Substitutions in a minibinder against LYR motif-containing protein 4A

A tyrosine, offering both a ring to pack against and a hydroxyl for hydrogen bonding, stands out in the largely helical site on LYR motif-containing protein 4A from Salmo salar. An 82-residue minibinder meets this site with its first and fourth helices. Every structure and binding outcome here is computed, and none comes from a measurement.

Target sequence: MAACSRTQVISLYRMLIKESKKFPSYNYRTYALRRVKDSFRENLHVDNPKTLDMLLNQARENLAVIRRQVSIGQMYTAQRTIVEETGVHRDL

Starting binder: SKKKFEILKILIKKDIKELEALGLSSKEVKELIEKVVNKANSNEEAEKFAKAFYKKIGSKSWILELLLMMLAEIIISLKKLQ

This is the structural model for those sequences.
């Protein structure tokens, strides 16, 4: 139980970090990465199997939300680029 | 710009659905939307309203704060198109 839960926690942590890095917005990307790392650290010493299972389910749900919001952010960023092409561009 | 306006409306609807799935009432979501529409003139102000709203709700779900920040930014983008 604990060894399987530890492997699952590490896997979810890696996926949460990987998915959060895809946010096109610097603000949301850095925010999400910070909160994922803090959440993982807060729960590192949890040994109760029922509590670990609950935390894993929360992490899976968070991953699903982040994936959807990354996709939405990518769509919004693409639309902003189209609008900015008809207006003033930033210096390159 | 009509295309961007329609896309932003779709994104708002999706964000509202996510917020309600996380436990916010329609009244709470409407309250934030109205405050940002009426009081915020920049992304910075909208973000501040979203963060204050999160504190008022008292939730420990940081995903909720992220969604509120995103909703507020989409609303400000919509205001700039009008």
């Amino acid at each position: 139980m604990a060894a399987c839960s530890r492997t699952q926690v590490i896997s979810l942590y890696r996926m949460l970090i990987k998915e959060s890095k895809k946010f096109p917005s610097y603000n949301y990307r850095t925010y999400a990465l910070r909160r994922v790392k803090d959440s993982f650290r807060e729960n590192l010493h949890v040994d109760n199997p029922k509590t670990l299972d609950m935390l894993l389910n929360q992490a899976r749900e968070n991953l699903a939300v982040i994936r959807r919001q990354v996709s939405i952010g990518q769509m919004y960023t693409a639309q902003r680029t189209i609008v900015e092409e008809t207006g003033v561009h930033r210096d390159l | 710009s009509k295309k961007k306006f329609e896309i932003l409306k779709i994104l708002i609807k999706k964000d509202i659905k996510e917020l309600e799935a996380l436990g916010l009432s329609s009244k709470e979501v409407k309250e934030l939307i109205e405050k940002v529409v009426n009081k915020a003139n920049s992304n910075e102000e909208a973000e501040k309203f979203a963060k204050a709203f999160y504190k008022k709700i008292g939730s420990k779900s940081w995903i909720l704060e992220l969604l509120l920040m995103m909703l507020a930014e989409i609303i400000i983008s919509l205001k700039k198109l009008q």

Each candidate makes one binder substitution in the parent sequence, the best design so far, and is compared with it.

What does Trp62→Ala do in helix 4?

Prediction: Binding is far less likely, by the model. The tryptophan lies against target Ala32, Arg35 and Val36, whereas the alanine candidate cannot be placed reliably on the target. A methyl group probably cannot replace the broad packing surface of the indole ring.

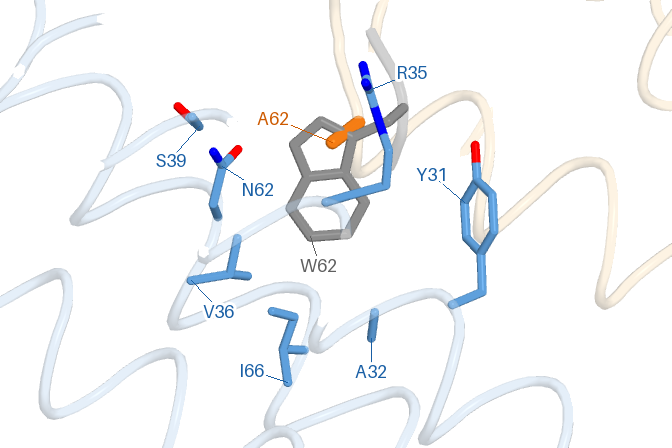
Trp62→Ala, with the old side chain gray, the new one orange, and target residues including Ala32, Arg35 and Val36 blue. Dashes in these pictures mark polar contacts in a single prediction; some don't hold up in repeat predictions, and the text doesn't count them.

How does Glu18→Trp fare in helix 1?

Prediction: Modelled affinity is lower. Glutamate forms a salt bridge with target Arg68, while tryptophan only rests against that arginine and target Val65. Losing the charge pair may be the cost, even though binder Asp15 picks up a bridge to the same arginine.

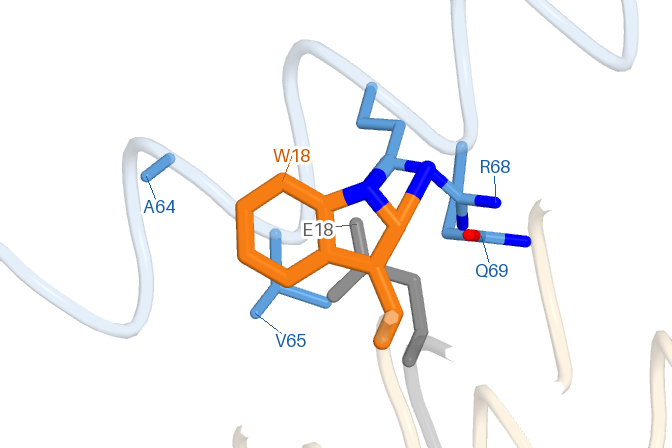
Glu18→Trp beside target Val65 and Arg68.

What follows from Tyr54→Ala in helix 3?

Prediction: The computed effect is negative. Neither side chain touches the target consistently, yet binder Glu65 loses its contacts with target Tyr31 and Arg35. The tyrosine may support the binder's own fold and so help position helix 4.

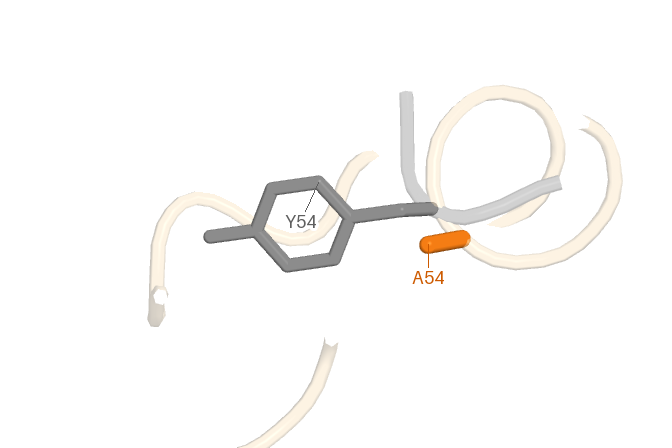
Tyr54→Ala, with no target residue close enough to show.

Does Met69→Phe, in helix 4, alter binding?

Prediction: Modelled binding is reduced. Methionine leans on target Tyr28, but phenylalanine meets target Leu92 instead, and neighbouring binder Met70 loses target Phe23. A rigid ring may fit here less well than a flexible chain.

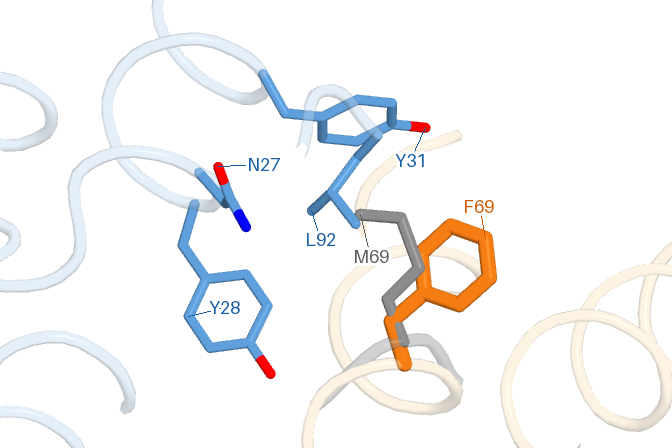
Met69→Phe with target Tyr28, Tyr31 and Leu92.

What is the effect of Glu73→Leu in helix 4?

Prediction: Expected affinity is lower. Glutamate both packs against target Tyr28 and hydrogen-bonds to it. Leucine keeps the packing and adds target Asn27, but its side chain cannot form the hydrogen bond, which plausibly explains the decline.

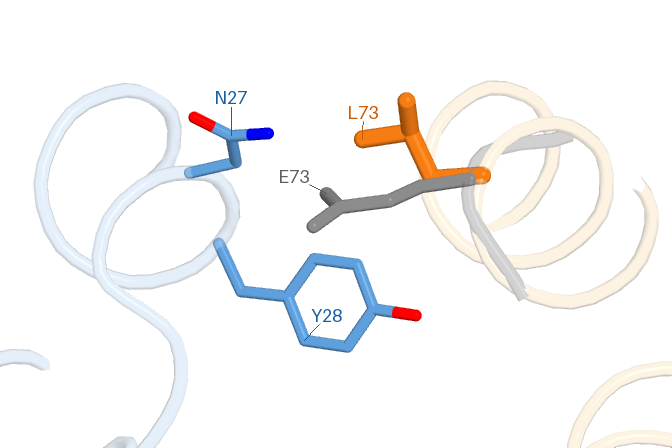
Glu73→Leu near target Asn27 and Tyr28, with the old binder overlaid on the new pose.

How does Met69→Leu compare with the parent sequence?

Prediction: This candidate is less likely to bind, by the model. Leucine still touches target Tyr28 and adds a backbone hydrogen bond to it, but binder Ile63 loses target Ile66 and binder Leu67 loses target Val65. Together with the phenylalanine result, this suggests that slender methionine lets helix 4 settle more comfortably.

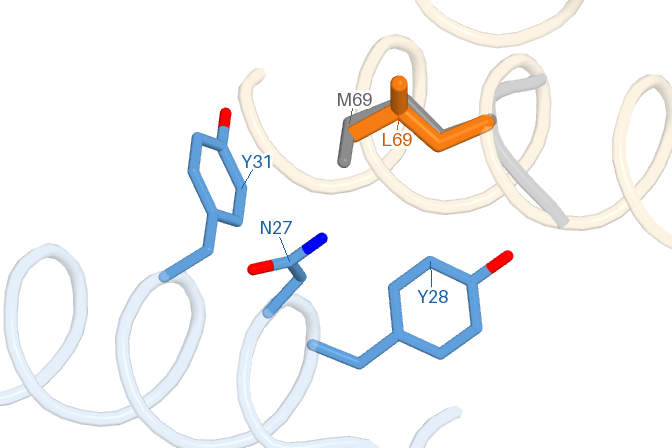
Met69→Leu alongside target Asn27, Tyr28 and Tyr31.

What happens with Lys3→Gln, early in helix 1?

Prediction: Computed binding is essentially unchanged, and the substitution is not kept. Lysine has no lasting target contact, and glutamine only grazes target Val83 and Val88, consistent with a peripheral position.

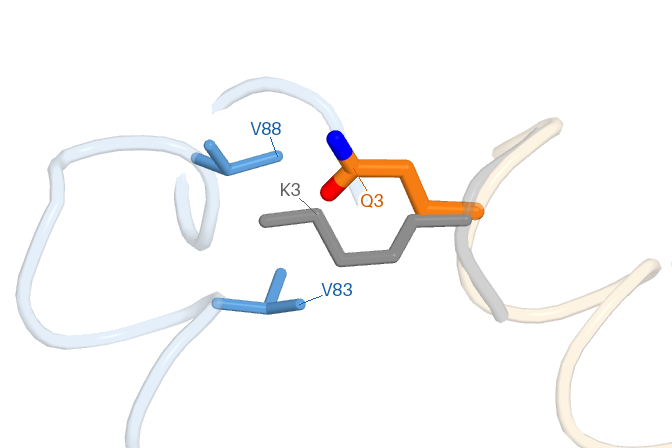
Lys3→Gln near target Val83 and Val88, with the old binder overlaid on the new pose.

What does Lys2→Glu do, one position earlier?

Prediction: Modelled affinity is slightly higher, and Glu2 joins the parent sequence. Neither residue steadily engages the target, so contacts do not explain the gain. A negative charge near the start of a helix often stabilizes it, which may apply here.

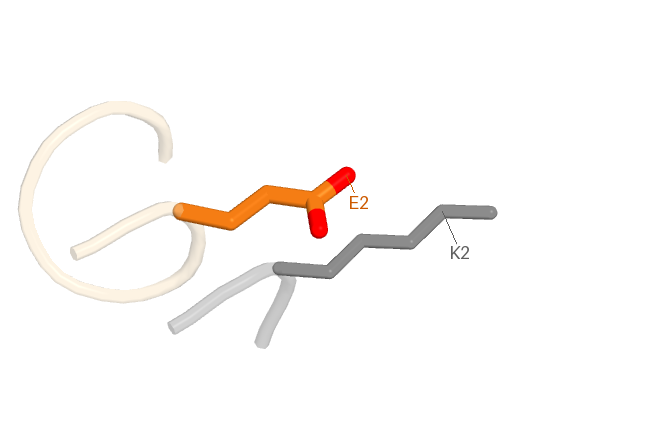
Lys2→Glu, with no target residue within drawing range.

How does Asn43→Lys fare in helix 3?

Prediction: The computed effect is slightly positive, so Lys43 is carried forward with Glu2. This position has no persistent target partner before or after, and the contacts leave the small benefit unexplained.

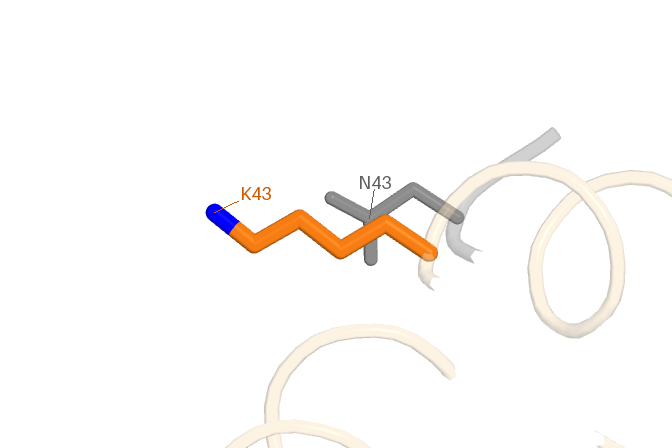
Asn43→Lys, with no target residue near enough to appear.

What follows from Ile63→Trp in helix 4?

Prediction: Expected affinity is much lower. Isoleucine nestles among target Asn62, Val65 and Ile66. Tryptophan reaches the same residues and even hydrogen-bonds to the asparagine, but the binder shifts and its Glu65 stops packing against target Tyr31. The ring is probably too bulky for the original arrangement.

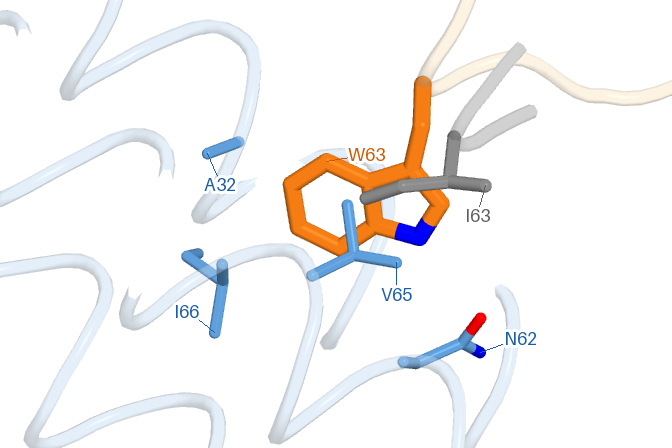
Ile63→Trp among target Ala32, Asn62, Val65 and Ile66.

And what of Ile63→Tyr at the same position?

Prediction: By the model, this candidate is far less likely to bind. Isoleucine's fit against target Asn62, Val65 and Ile66 gives way to a complex too uncertain to interpret. Both aromatic results point to a space suited to a compact aliphatic side chain.

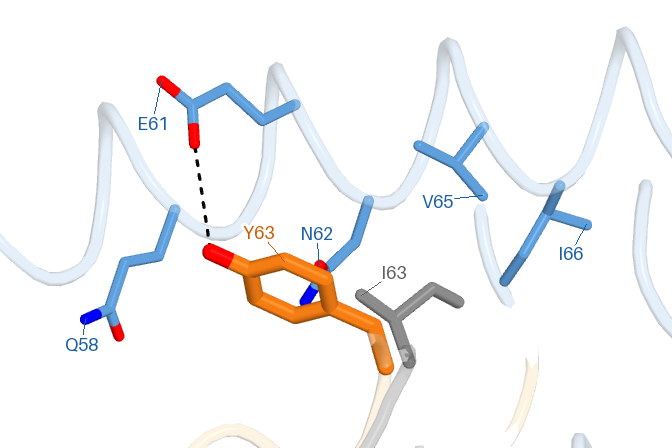
Ile63→Tyr with target residues including Asn62, Val65 and Ile66.

How does Glu73→Leu behave now that the parent sequence carries Glu2 and Lys43?

Prediction: Modelled binding is sharply reduced. The hydrogen bond to target Tyr28 disappears, and leucine scarcely reaches that residue. In helix 1, binder Leu8 loses target Tyr76 and binder Leu11 loses target Ile72. The decline in both backgrounds suggests that the polar contact matters.

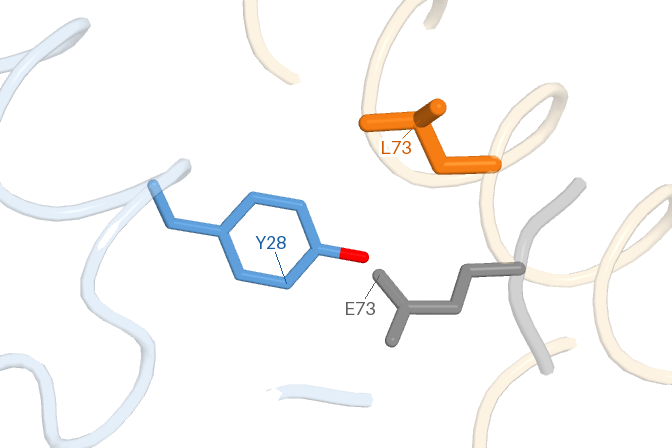
Glu73→Leu next to target Tyr28.

Does Leu22→Arg, in helix 1, make a difference?

Prediction: The expected effect is slightly negative. Leucine rests against target Glu61, while arginine merely brushes target Glu61, Asn62 and Val65. No salt bridge forms despite the opposite charges, so a modest packing contact seems to be traded for little.

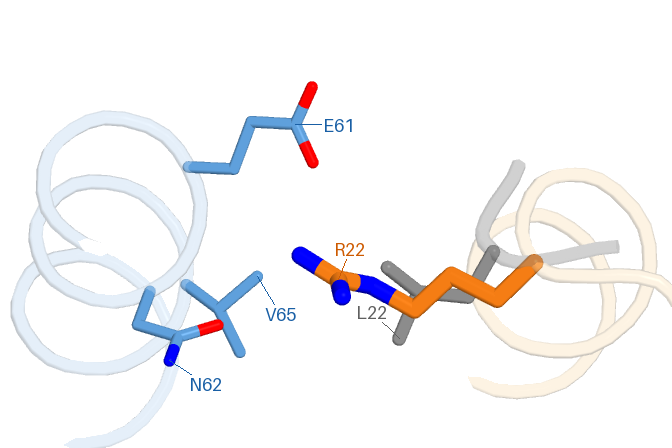
Leu22→Arg near target Glu61, Asn62 and Val65.

What happens with Met70→Arg in helix 4?

Prediction: Computed affinity is far lower. Methionine fits among target Phe23, Tyr28 and Gln69. Arginine retains the tyrosine contact and hydrogen-bonds to the glutamine's backbone, but loses the phenylalanine. Placing a charge in this largely aromatic patch is probably costly.

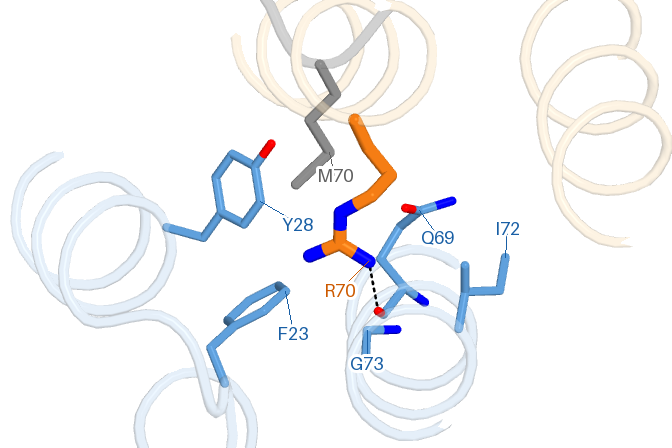
Met70→Arg with target Phe23, Tyr28, Gln69 and Ile72.

What is the effect of Glu18→His in helix 1?

Prediction: Binding becomes less likely, by the model. The salt bridge to target Arg68 is replaced by a hydrogen bond, and the binder moves on the target. Histidine, like tryptophan, lacks a negative charge, which supports a preference for an acidic residue here.

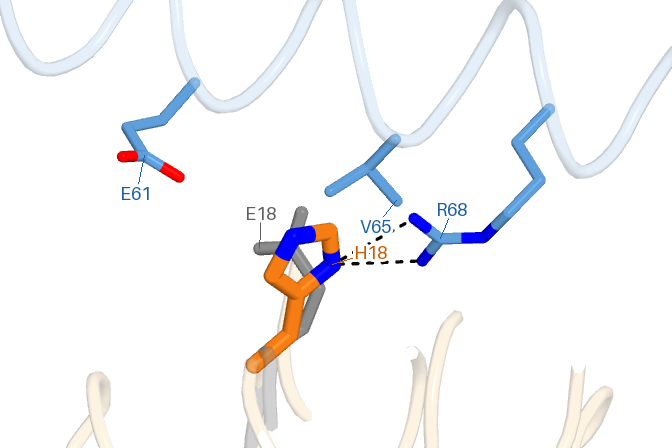
Glu18→His near target Glu61, Val65 and Arg68, with the old binder overlaid on the new pose.

How does Leu67→Ile fare in helix 4?

Prediction: Modelled binding is greatly improved, and Ile67 enters the parent sequence. Leucine touches target Val65 and Gln69, while isoleucine keeps only the latter, so the local contacts do not explain the gain. Elsewhere, binder Trp62 gains target Tyr31, and binder Leu8 and Leu11 gain target Gln79 and Met75, respectively. Binder Lys4 also escapes the like charge of target Arg80, though some packing is lost, including that of binder Met69 against target Tyr28. Branching closer to the backbone may let both helices seat better.

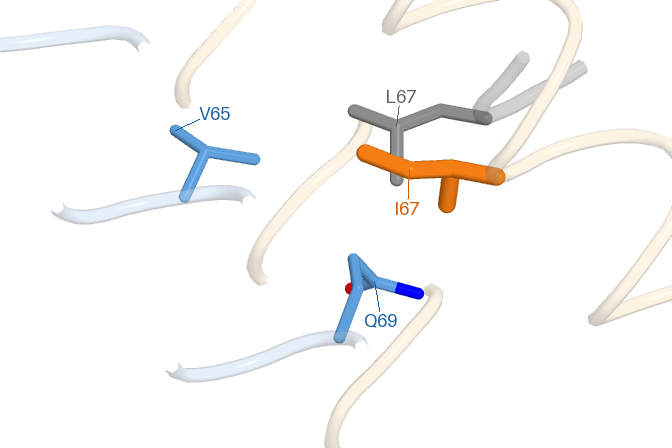
Leu67→Ile beside target Val65 and Gln69.

What does Glu47→Ile do in helix 3?

Prediction: Expected affinity is about the same, and the parent sequence keeps Glu47. A hydrogen bond to target Asn27 gives way to glancing contact with target Asn27 and Tyr28. That bond may contribute little, or new contacts made by binder Lys4 may offset its loss.

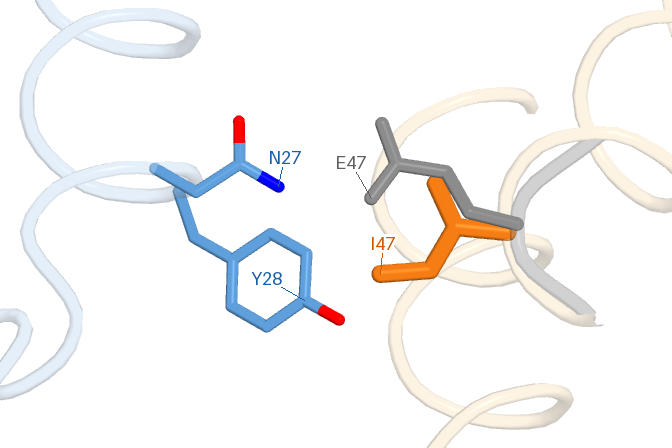
Glu47→Ile near target Asn27 and Tyr28.

The best design overall combines Lys2→Glu, Asn43→Lys and Leu67→Ile. Its predicted binding is far better than that of the starting binder, and its interface is modelled with confidence.

Final binder: SEKKFEILKILIKKDIKELEALGLSSKEVKELIEKVVNKANSKEEAEKFAKAFYKKIGSKSWILELILMMLAEIIISLKKLQ

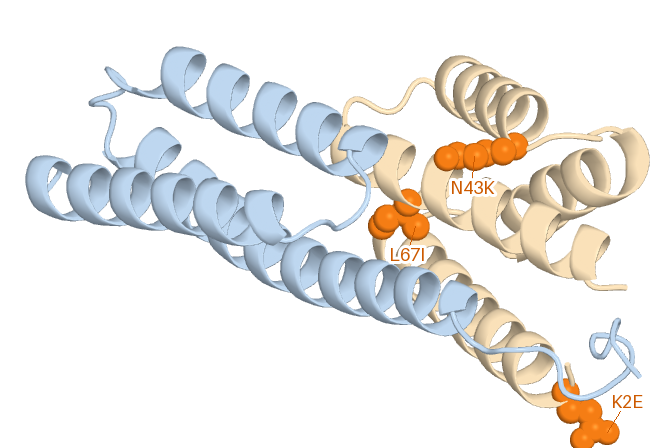
The whole final complex, with the target pale blue, the binder pale orange, and the substituted binder side chains Glu2, Lys43 and Ile67 as orange spheres.

Against this target, the predictions favor a closely fitted hydrophobic face on binder helix 4. That means a large aromatic at position 62 against target Tyr31, Ala32, Arg35 and Val36, a compact isoleucine at 63 against target Val65 and Ile66, and isoleucine rather than leucine at 67 beside target Gln69. Flexible methionines are preferred at binder positions 69 and 70, the latter reaching target Phe23 and Tyr28. Binder Leu8 and Leu11 add packing around target Tyr76, although neither is varied here.

Around that face, the predictions favor glutamate at binder position 18 to pair with target Arg68, and at position 73 to hydrogen-bond with target Tyr28 and Tyr76. Away from the interface, they support keeping binder Tyr54 and give a small edge to Glu2 and Lys43. They disfavor alanine at binder position 62, aromatic rings at 63, phenylalanine or leucine at 69, arginine at 70 and, mildly, at 22, and loss of the acidic side chains at 18 and 73.